Reading a nanobody against the helical face of archaeal uL29

Let's begin with D15, an acidic residue on a helix of the target whose neighbours include lysines K19 and K25. The target is the archaeal form of uL29, a protein of the large ribosomal subunit. The site combines that helix with a second one, carrying K58, I61, N62 and L65, and the chain's end, E68 to M71.

Target sequence: MAKLKKNKIKEMSLDEKMKKLEEYKSELAYQRSLLATGNTTDSPGKIGSLKKTIARLKTFINLDLREEQYM

The binder is a nanobody, numbered here straight along the chain rather than by an antibody scheme.

Starting binder sequence: QVQLQESGGGLVQAGGSLRLSCAASGSGIIIARTGWYRQAPGKEREQVAGIDVVDNTDYADSVKGRFTISRDNDTVYLQMNSLKPEDTAVYYCAAKIVRFGSGGRLTEYWGQGTQVTVSS

Modelled complex:
Amino acid sequence: MAKLKKNKIKEMSLDEKMKKLEEYKSELAYQRSLLATGNTTDSPGKIGSLKKTIARLKTFINLDLREEQYM
Amino acid sequence: QVQLQESGGGLVQAGGSLRLSCAASGSGIIIARTGWYRQAPGKEREQVAGIDVVDNTDYADSVKGRFTISRDNDTVYLQMNSLKPEDTAVYYCAAKIVRFGSGGRLTEYWGQGTQVTVSS
């Protein structure tokens, strides 16, 4: 759930990116469930940070999928 | 060994609905993209709909507004509404799958097909 920077994502293969995406989506769902039950998250900005990282992963996965025809 | 299994085909009257399912099984697989295809007798196979791991979808013009593709984990669905006799075909699912640890190499797998028959 640590922030995953652009340069690190670029180094990852497609299978690694897709696995990470699933992991971050699960963590986001967990953090949202804490708010829905009245619990506070450990960090107010964590949900925002997860959303940004997920969006970044999707961008790079999308690029890989557009190029997969040559792989 | 990766296997794709279609289900949900059958006989339905025009205007009716069917829901097709495509379940993938196999160890260490990640599905990058799944598509539904169909082949009527004497015709070439055509893509009907597709969905990828980031939920981009696409549809053939002939089914837009009537068919909806969706994904839940490793199962992909095709909801077919307002069916027409022209939709009669064998429907296949096909998936582009990467094995974890492969470095991202995609391999395409096909199901055996499920018959959809729409009577007038």
């Amino acid at each position: 759930m640590a922030k995953l920077k652009k340069n690190k994502i670029k180094e990852m293969s497609l299978d690694e990116k897709m696995k990470k995406l699933e992991e971050y989506k699960s963590e986001l769902a967990y953090q949202r469930s804490l708010l829905a039950t009245g619990n506070t998250t450990d960090s107010p900005g964590k949900i925002g940070s997860l959303k940004k990282t997920i969006a970044r992963l999707k961008t790079f996965i999308n690029l890989d999928l557009r190029e997969e025809q040559y792989m | 060994q990766v296997q794709l299994q279609e289900s949900g085909g059958g006989l339905v009257q025009a205007g009716g609905s069917l829901r097709l399912s495509c379940a993938a099984s196999g160890s260490g697989i990640i599905i990058a993209r799944t598509g539904w295809y169909r082949q009527a007798p004497g015709k070439e196979r055509e893509q009907v709909a597709g969905i990828d791991v980031v939920d981009n979808t696409d549809y053939a013009d002939s089914v837009k507004g009537r068919f909806t593709i969706s994904r839940d984990n490793d199962t992909v669905y095709l909801q077919m509404n307002s069916l027409k006799p022209e939709d009669t075909a064998v429907y296949y699912c096909a998936a582009k799958i990467v094995r974890f640890g492969s470095g991202g190499r995609l391999t395409e797998y096909w199901g055996q097909g499920t018959q959809v028959t729409v009577s007038s």

In the starting model, binder I30, A32 and V53 pack on target M18, and V98 packs on both D15 and M18. Binder V54 covers K58 and I61, N56 hydrogen-bonds to N62, and L106 packs on L14 and E68. The backbones of binder G101 and G104 hydrogen-bond to D15. One feature looks awkward: binder R71 lies near target K25, positive against positive.

Everything here is computed, not measured: the structures are models, and each gain or loss in binding is a structure predictor's own judgement of the variant's interface. Each variant is compared with the baseline, the best design so far.

1. The first substitution is E108P, late in CDR3. Taken alone, the E108P variant may well bind the target more tightly than the starting design, by prediction, and it becomes the baseline. Position 108 has no steady contact with the target before or after, so the new side chain doesn't explain the gain directly. The one recorded change is nearby: the backbone of binder S102 now hydrogen-bonds to D15.

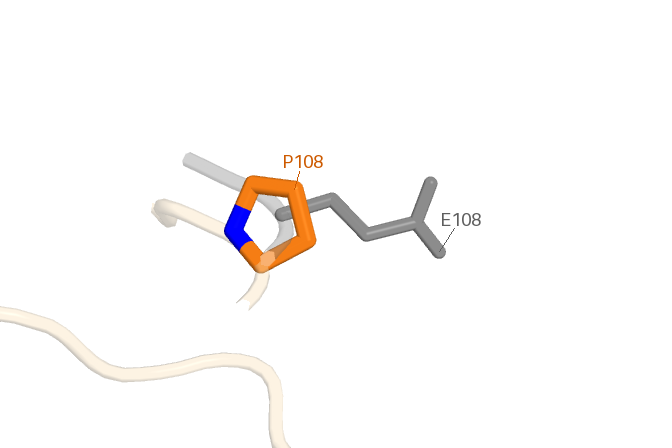
Close-up of E108P, with the old side chain in gray and the new one in orange; target residues would be blue, but none is close enough to be drawn. These views use one predicted model apiece and draw its polar contacts as dashes; the text counts only contacts that most of the models share.

2. Next comes F100L, also in CDR3. Predicted binding to the target under F100L is improved, and the substitution is carried forward. The phenylalanine packs on target D15 and K19; the leucine keeps only K19. A smaller, non-aromatic side chain seems to be enough against the lysine's carbon chain, though the contact list, which gets shorter, doesn't explain why the variant should come out ahead.

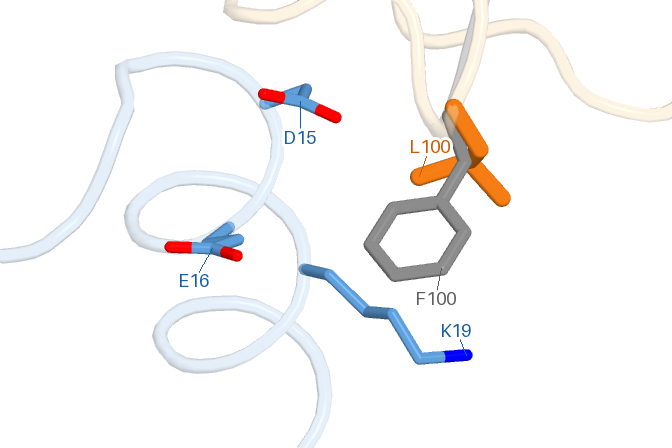
Close-up of F100L, with target residues D15, E16 and K19.

3. S102I puts a greasy side chain where a small polar one was. The complex between the target and the S102I variant is predicted to bind less tightly than the baseline, so serine stays. Either side chain only grazes D15. Elsewhere, the side chain of binder K96 gains a hydrogen bond to the backbone of target Q69, while the backbone of G103 loses its bond to D15. A likely reason is that isoleucine has little to offer a charged aspartate.

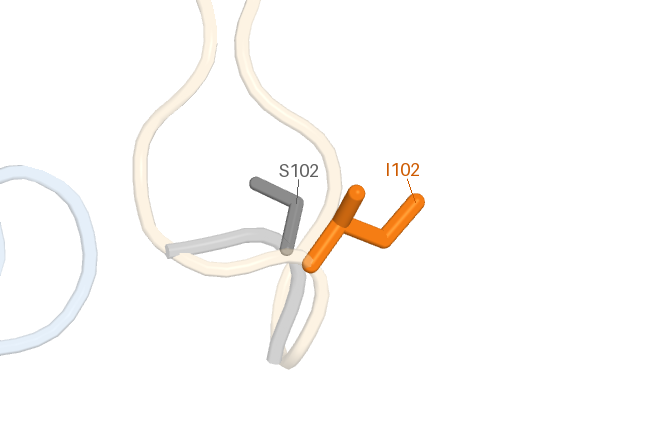
Close-up of S102I, with no target residue close enough to be drawn.

4. R33I is in CDR1, facing the end of the target chain. All told, the R33I variant is predicted to bind the target more strongly, and it becomes the new baseline. The arginine makes only slight contact with Q69, whereas the isoleucine packs on E68 and Y70. Around it, binder Q47 now packs on Y70, A94 packs on M71, and K96 forms a salt bridge with E68; D52 gives up its packing on L65. Presumably a hydrophobic side chain suits the ring of Y70 better than a charged one.

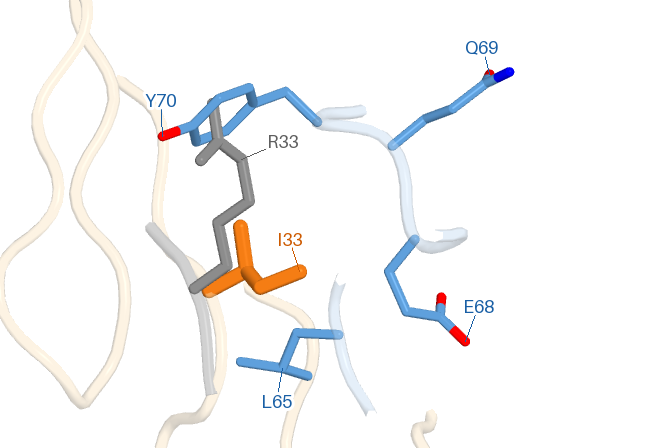
Close-up of R33I, with target residues L65, E68, Q69 and Y70.

5. V98Y enlarges a CDR3 side chain in the middle of the interface. With V98Y, the binder appears, in the model, to bind the target far less tightly, and the valine is kept. That valine packs on D15 and M18. For the tyrosine, the model can't settle on a reliable placement, so there are no new contacts to interpret. The likely problem is size: a small side chain has been swapped for a large aromatic one.

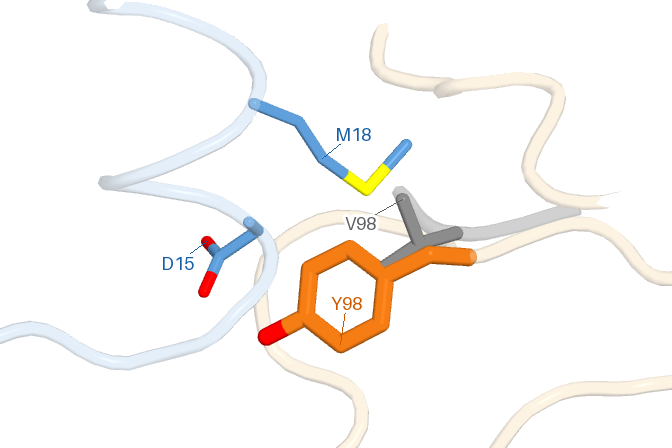
Close-up of V98Y, the variant laid onto the earlier design's pose, with target residues D15 and M18.

6. V54W does something similar in CDR2. Taken alone, the V54W variant may well bind the target much less tightly than the baseline, on the model's evidence, and it is set aside. V54 packs on K58 and I61 of the target's second helix. With tryptophan, the predicted complex again has no dependable arrangement. Bulk is the natural suspect, since tryptophan is far larger than valine.

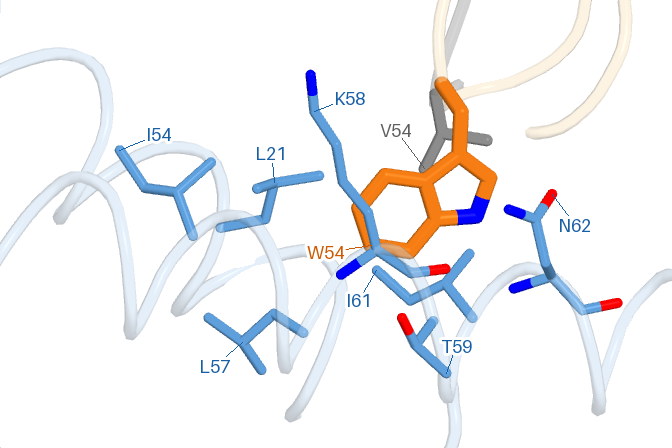
Close-up of V54W, the variant laid onto the earlier design's pose, with target residues L21, I54, L57, K58, T59, I61 and N62.

7. I33D returns to the CDR1 position, now replacing isoleucine with an acid. Predicted binding to the target under I33D is severely impaired, and the baseline keeps its isoleucine. The packing on E68 and Y70 disappears, the aspartate finds no steady partner, and the whole binder is modelled in a different pose. The chemistry fits: the hydrophobic surface is gone, and a negative charge would have faced the negative E68.

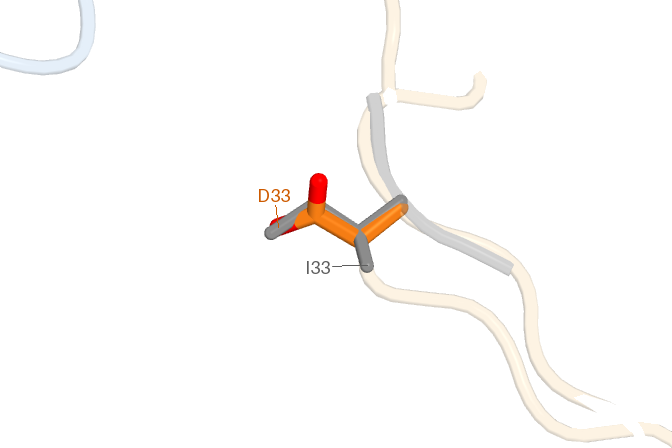
Close-up of I33D, the old binder laid onto the new pose, with no target residue close enough to be drawn.

8. G103W replaces the smallest residue with the largest. The complex between the target and the G103W variant is predicted to bind far less tightly than the baseline, and glycine remains. In the baseline, the backbone of G103 hydrogen-bonds to D15. With tryptophan there, the model offers no trustworthy pose. A bulky side chain probably can't be accommodated where the backbone itself meets the target.

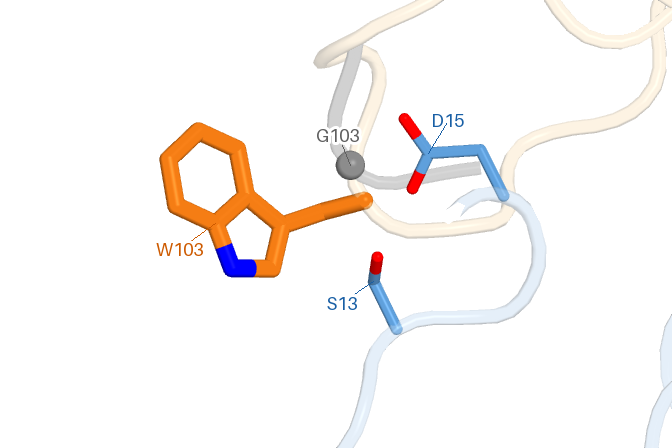
Close-up of G103W, with target residues S13 and D15.

9. L100I swaps one aliphatic side chain for another of the same size. All told, the L100I variant is predicted to bind the target no differently, and the baseline stands with leucine. Both side chains pack on K19. That is what we'd expect if this spot mainly asks for a modest hydrophobic surface.

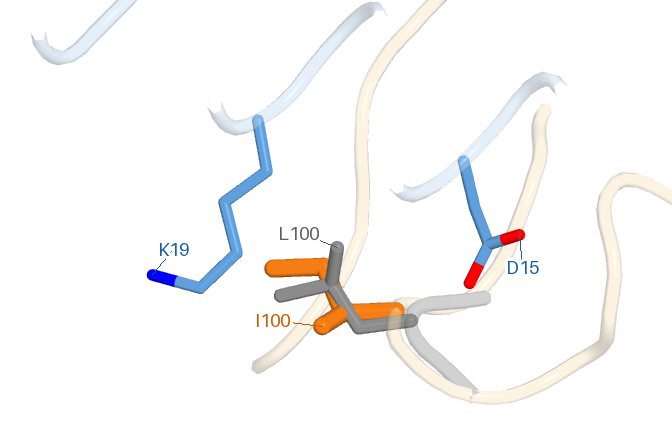
Close-up of L100I, with target residues D15 and K19.

10. V98N goes back to the valine facing D15 and M18, this time with a polar replacement of similar size. With V98N, the binder appears, by prediction, to bind the target far less tightly, and valine stays. The asparagine still packs on D15 and M18, and binder I33 and D52 both pick up L65. Against that, L100 loses K19 and the backbone of G103 loses D15. Polarity against M18 is a plausible cause, even though the contact itself survives.

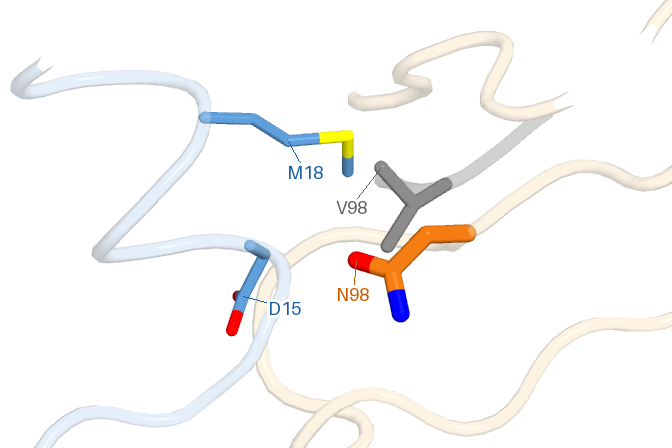
Close-up of V98N, with target residues D15 and M18.

11. V53S makes a CDR2 side chain smaller and polar. Taken alone, the V53S variant may well bind the target much less tightly than the baseline, as modelled, and it isn't adopted. V53 packs on M18, and with serine the model no longer finds a firm pose. Serine has little hydrophobic surface to give a methionine, which probably accounts for at least part of the loss.

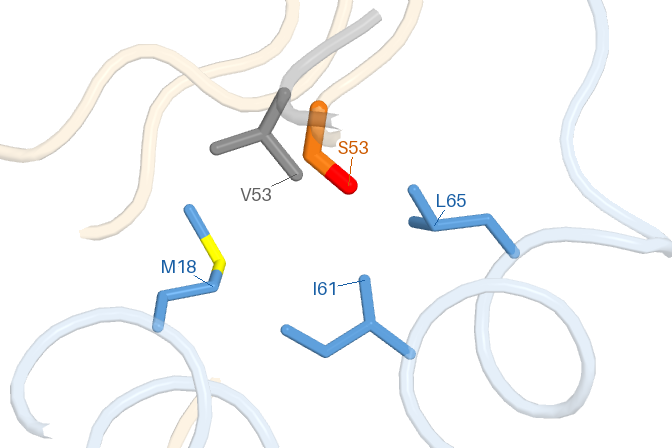
Close-up of V53S, the variant laid onto the earlier design's pose, with target residues M18, I61 and L65.

12. I30Q puts a polar side chain at the edge of the same methionine, from CDR1. Predicted binding to the target under I30Q is preserved, with no gain to carry forward, so isoleucine stays in the baseline. The isoleucine packs on M18 and K19; the glutamine keeps M18 and lets K19 go, while binder I33 gains L65. Glutamine is long enough to go on covering M18, which may be why polarity is tolerated here.

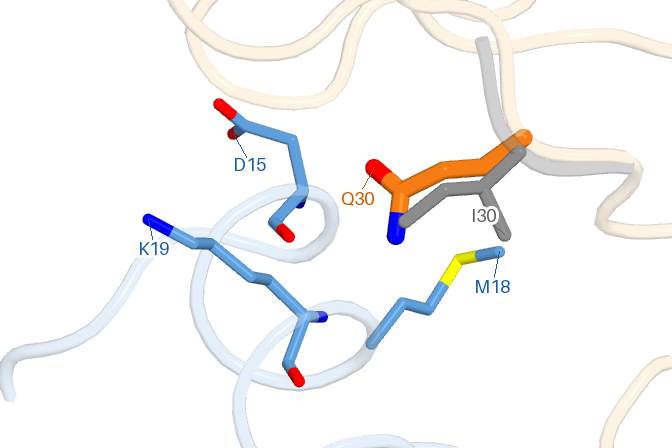
Close-up of I30Q, with target residues D15, M18 and K19.

13. V54I is a gentler enlargement at the CDR2 position where we met tryptophan. The complex between the target and the V54I variant is predicted to bind as tightly as the baseline, which keeps its valine. Isoleucine holds on to K58 and I61 and adds N62. One extra carbon evidently fits in the model, but the added contact brings no predicted advantage.

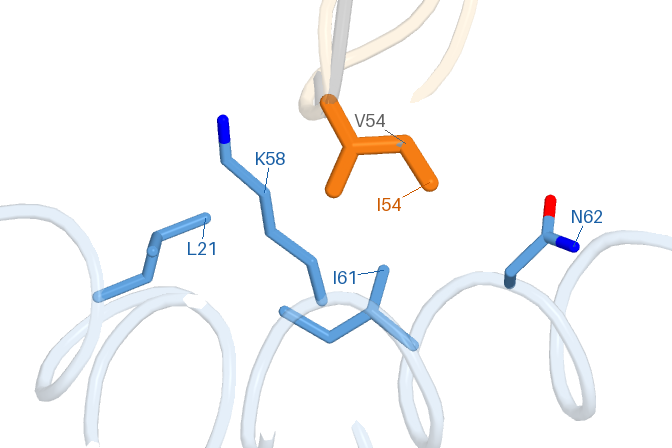
Close-up of V54I, with target residues L21, K58, I61 and N62.

14. D52A removes an acidic side chain from CDR2. All told, the D52A variant is predicted to bind the target far more weakly, and aspartate is retained. This one is puzzling. D52 makes only light contact with N62, L65 and Y70; alanine keeps a light touch on Y70, and binder I33 even gains L65. Contacts this slight don't explain so large a loss.

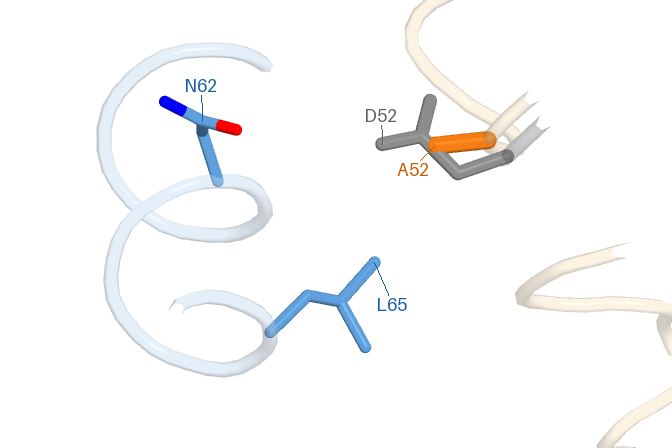
Close-up of D52A, with target residues N62 and L65.

15. L106V trims a CDR3 side chain by one carbon. With L106V, the binder appears, in the model, to bind the target far less tightly, and leucine is kept. The leucine packs on L14 and E68; the valine reaches only E68. New packing of binder I33 and D52 on L65 doesn't make up for it. The shorter side chain's loss of L14 is the likeliest reason.

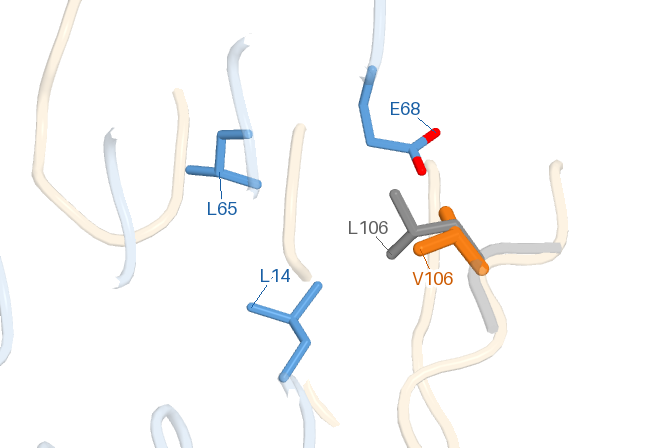
Close-up of L106V, with target residues L14, L65 and E68.

16. L106F goes the other way, to a larger aromatic. Taken alone, the L106F variant may well bind the target less tightly than the baseline, the model suggests, so leucine holds its place again. Here the contacts point the wrong way: phenylalanine keeps L14 and E68 and adds L65, and D52 packs on L65 too. More contact does not mean a better predicted interface, and the list doesn't say why.

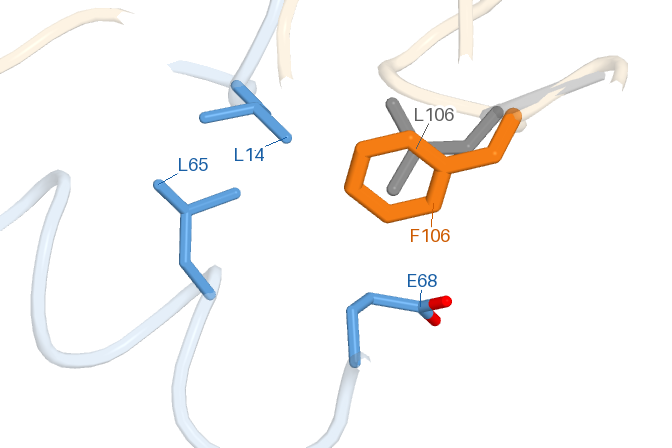
Close-up of L106F, with target residues L14, L65 and E68.

17. R105K exchanges one positive side chain for another in CDR3. Predicted binding to the target under R105K is preserved, and the baseline is unchanged. Neither side chain has a steady contact with the target, and the charge is the same, so little change is unsurprising. Binder I33 does gain packing on L65.

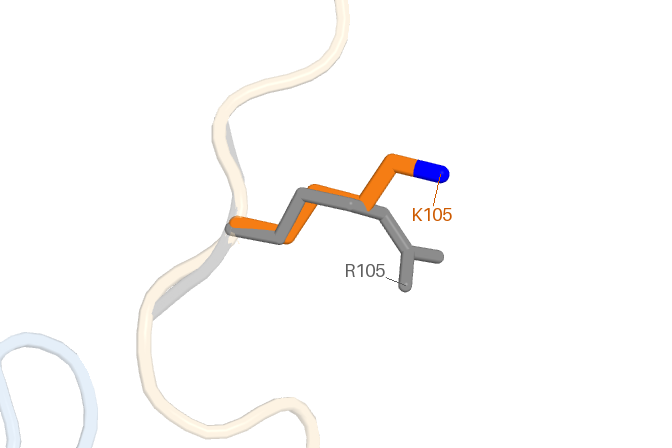
Close-up of R105K, with no target residue close enough to be drawn.

The best design overall is therefore the starting nanobody with E108P/F100L/R33I. It is predicted to bind far better than the start, though the model is only moderately confident of its interface.

Final binder sequence: QVQLQESGGGLVQAGGSLRLSCAASGSGIIIAITGWYRQAPGKEREQVAGIDVVDNTDYADSVKGRFTISRDNDTVYLQMNSLKPEDTAVYYCAAKIVRLGSGGRLTPYWGQGTQVTVSS

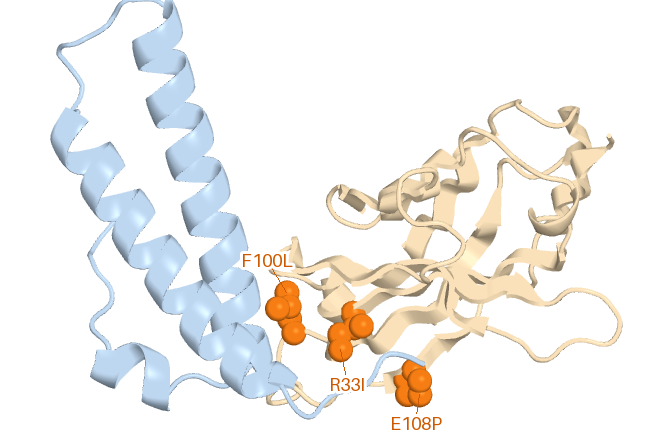
The whole final complex, with the target in pale blue, the binder in pale orange, and the side chains that differ from the start as orange spheres.

So what does this target want from a binder? Around M18, the predictions favor compact hydrophobic side chains. Valine at 98 is preferred to both a large aromatic and a polar residue, and valine at 53 to serine. Position 30 is more forgiving, since glutamine does as well as isoleucine. On the second helix, position 54 accepts valine or isoleucine over K58 and I61, but not tryptophan.

D15 wants something different: close approach by the binder's backbone. In the final model, G101, S102, G103 and G104 all hydrogen-bond to it that way. The predictions favor keeping 103 as glycine and 102 small and polar, with only one replacement tried at each. Beside them, a modest aliphatic side chain at 100 suits K19.

At the end of the target chain, position 33 favors isoleucine against E68 and Y70, over arginine and especially over aspartate. Binder K96 complements it, pairing its charge with E68 and hydrogen-bonding to the backbone of Q69. Y37, A94, P108 and W110 gather around M71, but that P108 contact is seen in the final model, not when the proline first appears, so it can't be credited with the original gain. L106 looks closely matched to its place by L14 and E68, as both a shorter and a larger side chain are predicted to do worse.

What to avoid, then, is bulk at 54, 98 and 103, polar replacements at 53 and 98, and negative charge near E68. D52 is best left alone, even though its contacts don't tell us why. And R71 still sits near K25, like charge near like, a feature that none of these variants tests.